The target was the ATP-dependent Clp protease adaptor ClpS from Leptospiraceae.

Target sequence: MLRQEEKATPLARENPGVQIKGQQNKQPHRLFRVRIMDNDYNTYEQVIRICMKALSIGFEEALQIALAVDHNGHADVFHGDETSARQVAAVISSIGIEVRVEPLTAS

Starting minibinder sequence: KKKPKAKKRKRFRRKLKMGTGGDRAILELMLEILEEFMPRLLERIKRKMEEGKNSEEAQFLMSIYYILMNTDEALEEILERL

Predicted complex (target, then binder):
Amino acid sequence: MLRQEEKATPLARENPGVQIKGQQNKQPHRLFRVRIMDNDYNTYEQVIRICMKALSIGFEEALQIALAVDHNGHADVFHGDETSARQVAAVISSIGIEVRVEPLTAS
Amino acid sequence: KKKPKAKKRKRFRRKLKMGTGGDRAILELMLEILEEFMPRLLERIKRKMEEGKNSEEAQFLMSIYYILMNTDEALEEILERL
């Protein structure tokens, strides 16, 4: 009896938990990070909504992101392969939020 | 050109548009009230979270805030079509 239907995951295209399967030890794709920057024109509600949509996360997690952006000037909201990162970034930037997509150090 | 620090209302309509169809005037008033109240509710939630209180109270207030967000968006959409 194990049902869990909460919206669990952000749009994490990269899911290393199951790659043990066959795909040989190929170098993993470079991971990219999506960072959103604070601004003076989007409201908390706008940031919360777009984060919920882009990352497939719930309200509470999106509120935490918005608070982090307000408090720190930015927040890192996604890590994954380049294609997924740029898709997330495109959705978030659609309301004028500055979004930076940068590679991470591969491990 | 300078932007206010504006997670707040950009245009308020203190001067209600009397005589412009009652439905629009009522909806604009509701929107104004929501947009004045929601930041105060958010600040209370923010303080509870910073104090390390992830209590049932904080979650209740977050649920209310989320409902109000959705209501505000719906009102804005209705007003744009009027």

Every structure and every effect on binding described here came from computation, not from experiment.

## Candidate 1: K7E

The replacement K7E was predicted to leave the stability of the complex essentially unchanged. Lys7, in the binder's N-terminal loop, had rested against the target's Thr43. Glu7 made no lasting contact, and the binder shifted on the target. The lysine contact therefore seemed dispensable, and the starting design remained the running best.

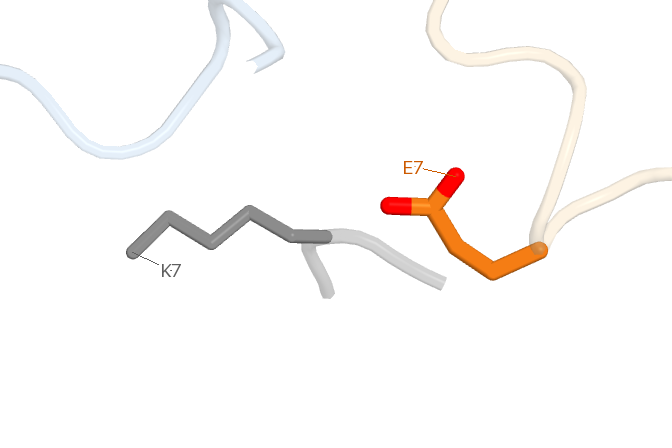
K7E, with the old binder overlaid on the new pose; close-ups show the old side chain in gray, the new one in orange and target residues in blue, though none lies near enough here. These views use one predicted model apiece and draw its polar contacts as dashes; the text goes by what most predictions agree on, which may be fewer bonds.

## Candidate 2: M69D

M69D, in the binder's second helix, was predicted to destabilize the complex greatly. Met69 had packed against the target's Glu45, Ile48, Arg49 and Phe59, and its backbone had hydrogen-bonded to Arg49. A short, charged aspartate would probably fill this partly nonpolar site poorly and might repel Glu45. The candidate could not be placed reliably on the target, however, so its new contacts were unknown.

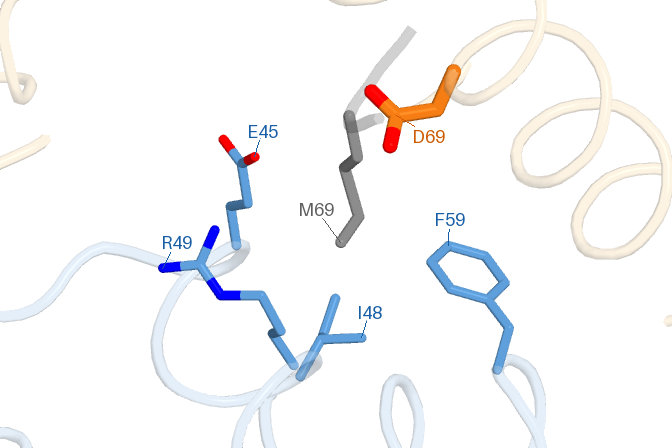
M69D with the target's Glu45, Ile48, Arg49 and Phe59.

## Candidate 3: L42A

Shortening a side chain in the binder's first helix with L42A was expected to reduce affinity. Leu42 had lain against the ring of the target's Tyr44, and alanine offers much less nonpolar surface for such packing. This explanation remained tentative because the modelled binding position was uncertain. The starting design was kept.

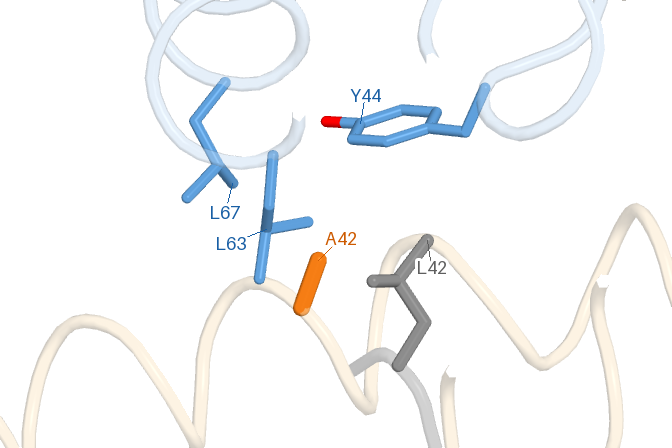
L42A with the target's Tyr44, Leu63 and Leu67.

## Candidate 4: K1I

At the binder's N-terminus, K1I was predicted to stabilize the complex. Lys1 had made no persistent contact. With the binder in a shifted position, Ile1 nestled among the target's Thr43, Tyr44, Ala66, Val69 and Asp70, while its backbone hydrogen-bonded to Asp38 and to the backbone of Asn39. The binder's Lys2 also gained packing against the target's Tyr41 and a backbone hydrogen bond with Asn42.

The branched hydrophobic side chain apparently anchored the end of the chain, lining up its backbone with the target's loop. This candidate became the running best.

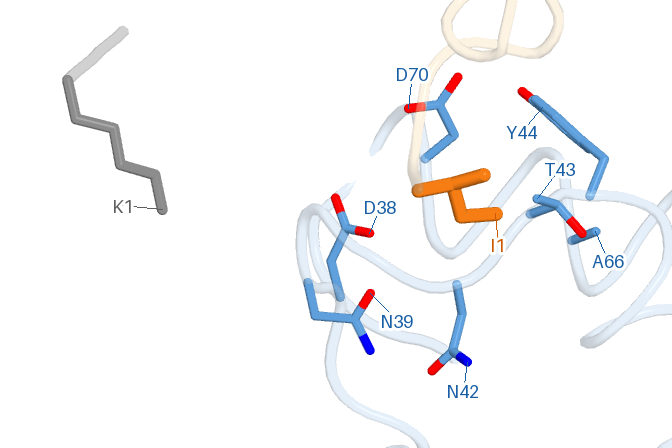
K1I with the target's Asp38, Asn39, Asn42, Thr43, Tyr44, Ala66 and Asp70, the old binder overlaid on the new pose.

## Candidate 5: E50D

No appreciable change in affinity was expected from E50D. This replacement in the binder's first helix kept the negative charge and removed one methylene group. Neither Glu50 nor Asp50 engaged the target consistently at this stage, so there was probably little to lose. The running best still carried K1I alone.

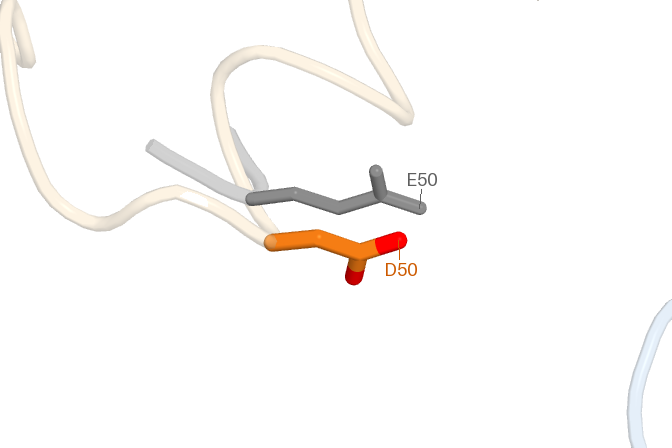
E50D, with no target residue near enough to be drawn.

## Candidate 6: I1A

I1A was expected to reduce affinity. Ala1 retained neither the packing of Ile1 nor its hydrogen bonds to the target's Asp38 and Asn39, and the binder's Lys2 let go of the target's Tyr41 and Asn42. Alanine has the same backbone groups as isoleucine, so the result suggested that those bonds depended on a side chain large enough to hold the terminus in place. Merely removing the original lysine's charge did not secure them, and Ile1 was retained.

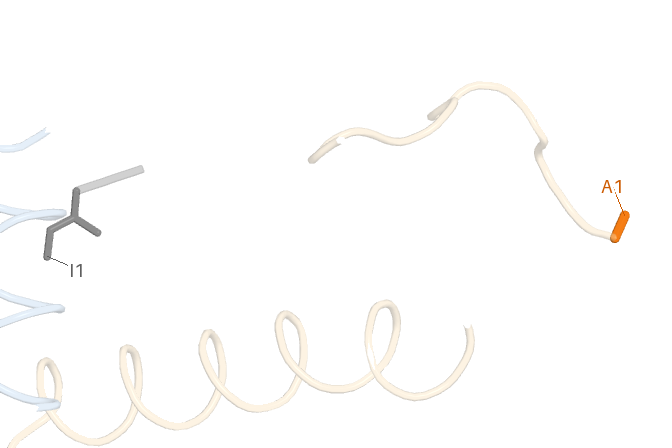
I1A, the old binder overlaid on the new pose, with no target residue within drawing range.

## Candidate 7: K46I

A large stabilization of the complex was predicted for K46I, in the binder's first helix. Lys46 had packed against the target's Leu67 and formed a salt bridge with Asp70. Ile46 gave up both and lay against Tyr44 instead. The N-terminal loop adjusted too: the binder's Lys2 gained a backbone hydrogen bond with the target's Tyr44, Lys3 packed against that same tyrosine, and Ile1 exchanged its contact with Thr43 for one with Asn42. Meanwhile, the binder's Met38 left the target's Glu45, and Leu42 left Tyr44.

A compact hydrophobic group beside the aromatic ring, together with a better-seated terminus, seemed to outweigh the lost salt bridge. The running best now carried K1I and K46I.

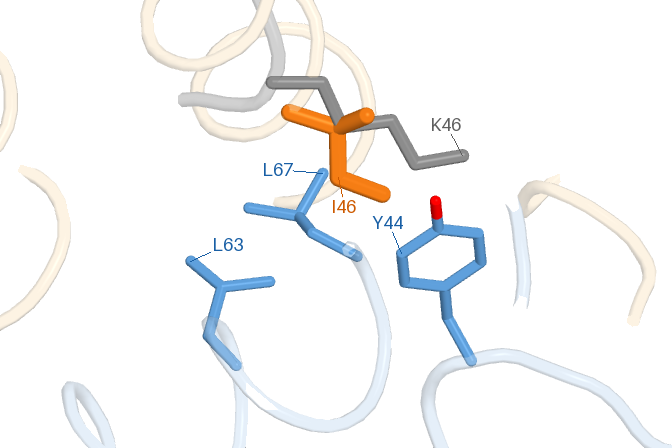
K46I with the target's Tyr44, Leu63 and Leu67, the old binder overlaid on the new pose.

## Candidate 8: E76S

With E76S, predicted affinity stayed about the same. Position 76, in the binder's second helix, had no regular partner on the target as either glutamate or serine. Its charge appeared to matter little to the interface, and the replacement was not carried forward.

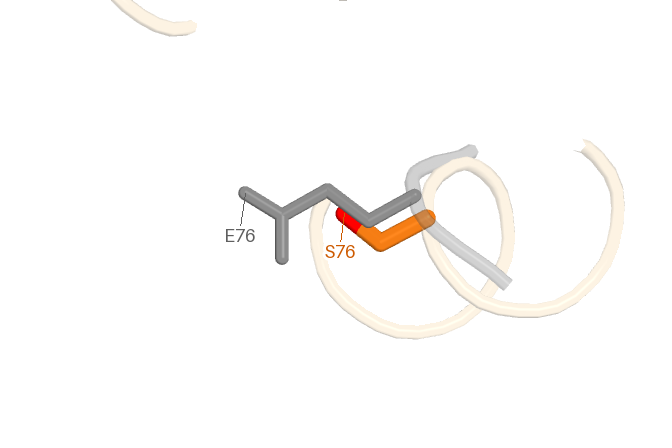
E76S, with no target residue close enough to appear.

## Candidate 9: L42A with Ile1 and Ile46

Made in the new running best, L42A was predicted to destabilize the complex severely. The binder's Leu42 now packed against the target's Glu45, Ile48 and Phe59, whereas Ala42 met Tyr44 and Leu67. Other contacts moved as well. The binder's Ile1 lost the target's Asn42 and Val47, and Lys2 lost Asp40, while Ile1 picked up Thr43, Ile46 reached Leu67 and Met69 reached Ile48.

Those new contacts evidently did not compensate. In both backgrounds, the bulk of leucine seemed necessary to seat the first helix, so Leu42 stayed.

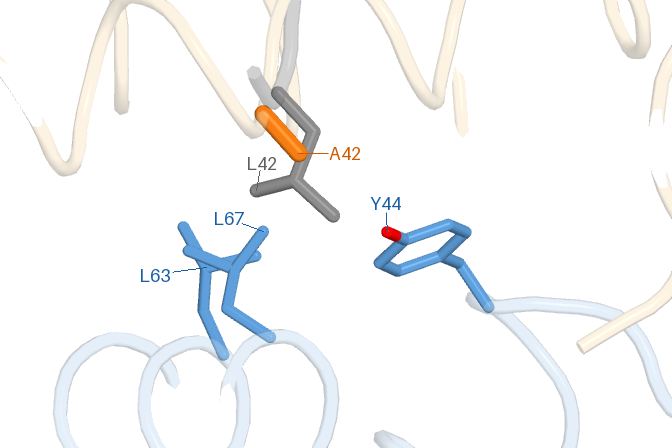
L42A with the target's Tyr44, Leu63 and Leu67, the old binder overlaid on the new pose.

## Candidate 10: Y66K

Y66K was expected to have little net effect on affinity. Tyr66, in the binder's second helix, had covered the target's Met52 and Phe59. Lys66 kept the Phe59 contact and added packing and a salt bridge with Glu60. The binder's Met69 took over the contact with Met52, while its Gln59 lost a hydrogen bond to Glu60. Gains and losses plausibly cancelled, with the lysine's hydrocarbon stem partly standing in for the ring. The running best kept Tyr66.

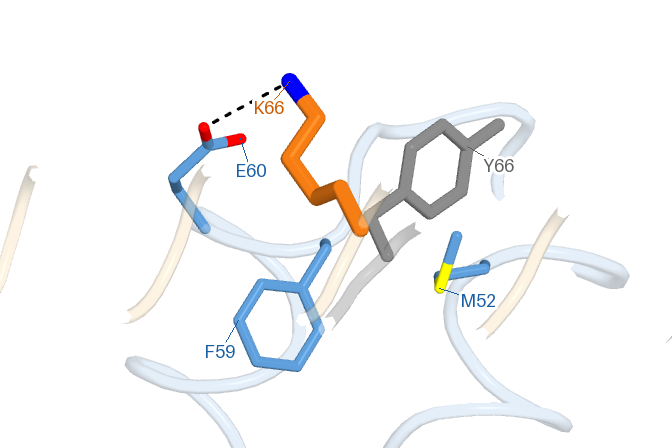
Y66K with the target's Met52, Phe59 and Glu60.

## Candidate 11: K3P

The complex was predicted to be about equally stable with K3P. Lys3, in the binder's N-terminal loop, had packed against the target's Tyr44 and paired with the charge of Asp70. Pro3 only grazed Thr43, Tyr44 and Glu45. The salt bridge may have been worth little, or proline's rigidity may have offset its loss; the contacts could not settle which. Lys3 was kept.

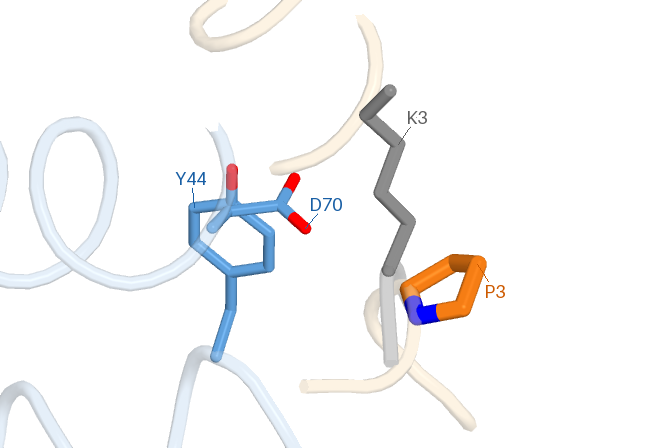
K3P with the target's Tyr44 and Asp70.

## Candidate 12: Y65S

A steep reduction in affinity was expected from Y65S, in the binder's second helix. Both Tyr65 and Ser65 touched the target's Phe59, but a serine offers far less surface than an aromatic ring. The binder's Leu42 also lost the target's Ile48, while Met69 gained Glu45 and Ile48. The tyrosine may thus have both covered Phe59 and supported the neighboring packing. The replacement was dropped.

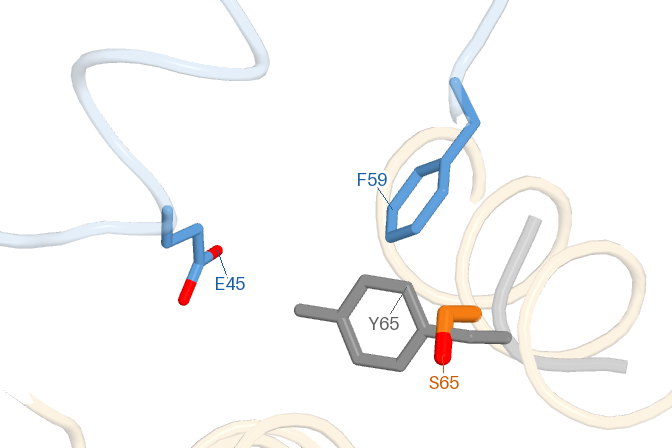
Y65S with the target's Glu45 and Phe59.

## Candidate 13: E43K

Reversing a charge with E43K was predicted neither to stabilize nor to destabilize the complex noticeably. Although it lay next to Leu42 in the binder's first helix, position 43 held no lasting contact with the target in either form, which probably explained the tolerance. The running best was unchanged.

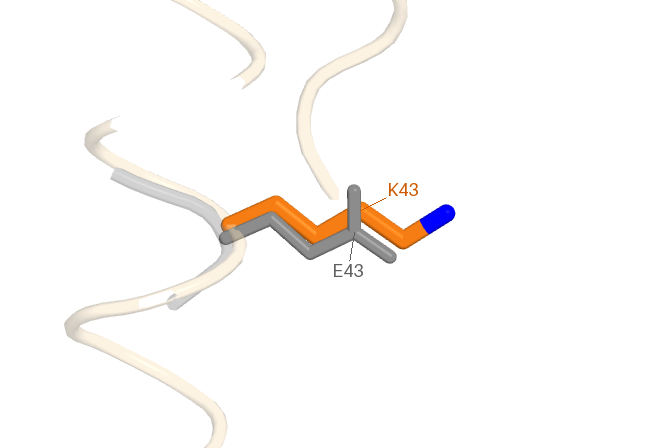
E43K, with no target residue near enough to be shown.

## Candidate 14: I1D

I1D was predicted to destabilize the complex markedly. Ile1 had sat among the target's Asn42, Tyr44, Val47, Ala66 and Asp70, hydrogen-bonded to Asp38 and Asn39. Asp1 held none of these contacts. The binder's Lys2 also lost the target's Tyr41 and its backbone bonds with Asn42 and Tyr44. New helical contacts, from the binder's Ile46, Met49 and Met69 to the target's Leu67, Leu63 and Ile48 respectively, did not make up the difference.

Like lysine and alanine, aspartate presumably lacked the hydrophobic shape needed for anchoring, and the target's Asp38 and Asp70 may also have repelled it. Ile1 stayed.

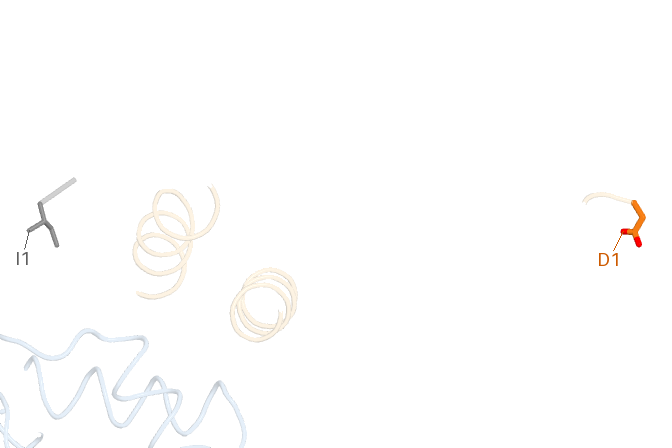
I1D, the old binder overlaid on the new pose, with no target residue close enough to be drawn.

## Candidate 15: Q59Y

Affinity was expected to hold roughly steady with Q59Y. Gln59, in the binder's second helix, had hydrogen-bonded to the target's Glu60. Tyr59 preserved that bond and also packed against the glutamate. Contact between a ring and a charged side chain apparently added little here, and Gln59 was retained.

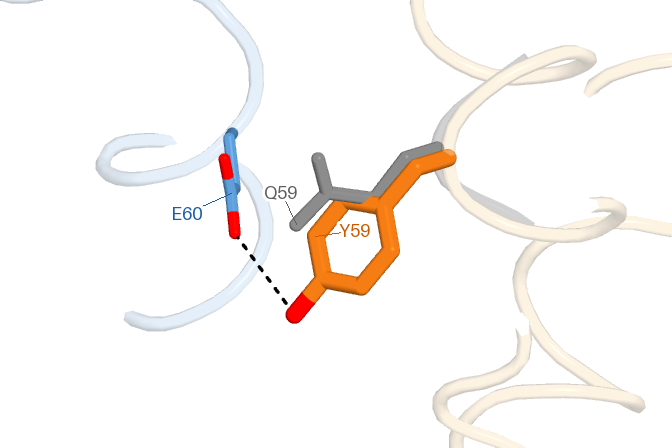
Q59Y with the target's Glu60.

## Candidate 16: I45F

Enlarging a residue of the binder's first helix with I45F was expected to reduce affinity sharply. Ile45 had only brushed the target's Leu63, whereas Phe45 packed against it. Elsewhere, the binder's Leu42 met the target's Tyr44 and Ile46 met Leu67, but Ile1 traded Asn42 for Thr43, and Lys2 lost both its contact with Asp40 and its backbone bond with Tyr44.

These shifts partly reversed those seen with K46I. The larger ring may have nudged the helix and loosened the terminus, so a closer local contact came at a cost to the whole interface. Ile45 was kept.

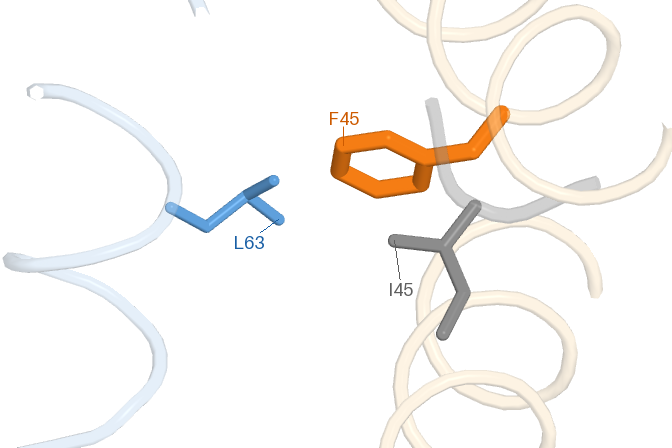
I45F with the target's Leu63.

## Candidate 17: Y65D

For Y65D, the prediction was a strongly destabilized complex. The binder's Asp65 still touched the target's Phe59, as Tyr65 had, so the contacts alone did not explain the drop. A carboxylate is a poor partner for a nonpolar ring, but uncharged serine had also fared badly. Loss of the large aromatic side chain was the simplest explanation for both results, and Tyr65 remained.

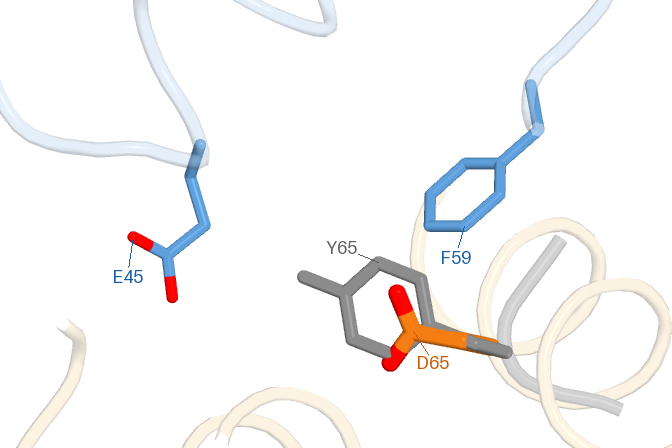
Y65D with the target's Glu45 and Phe59.

## The final design and the target's preferences

The best design overall carried K1I and K46I. It was expected to have greatly enhanced affinity relative to the starting design, and its interface was modelled with confidence.

Final sequence: IKKPKAKKRKRFRRKLKMGTGGDRAILELMLEILEEFMPRLLERIIRKMEEGKNSEEAQFLMSIYYILMNTDEALEEILERL

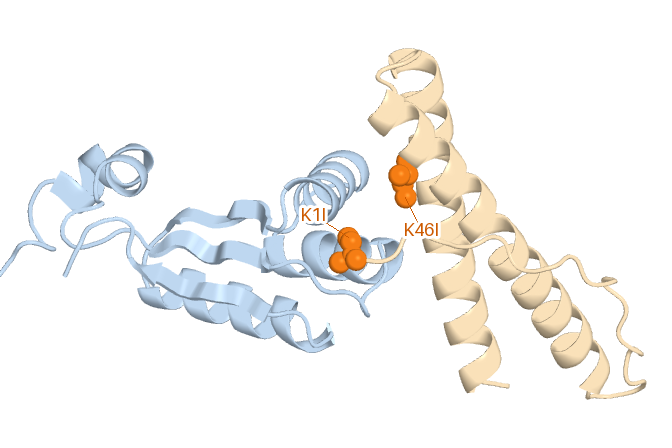
The final complex, with the target in pale blue, the binder in pale orange and the side chains that differ from the start as orange spheres.

The predictions favored a hydrophobic anchor at the binder's N-terminus. Isoleucine at position 1, unlike lysine, alanine or aspartate, settled among the target's Tyr44, Val47 and Ala66, and the backbone of the binder's first two residues bonded to the target's Asp38, Asn39, Asn42 and Tyr44.

Along the binder's helices, they favored isoleucine at position 46 against the target's Tyr44, leucine at 42 against Ile48 and Phe59, and an aromatic residue at 65 against Phe59. Methionine at 69, beside the same phenylalanine, also appeared important, although it was tested only against aspartate in the starting design. The binder's Met49 and Met62 added packing, and its Asp72 paired with the target's Arg49, but these were never varied.

Binder positions 3, 7, 43, 50, 59, 66 and 76 tolerated the replacements tried, and individual salt bridges seemed to count for less than well-fitted nonpolar contacts. The changes to avoid, according to the predictions, were small side chains at positions 1, 42 and 65, aspartate at 1, 65 and 69, and the added bulk of phenylalanine at 45.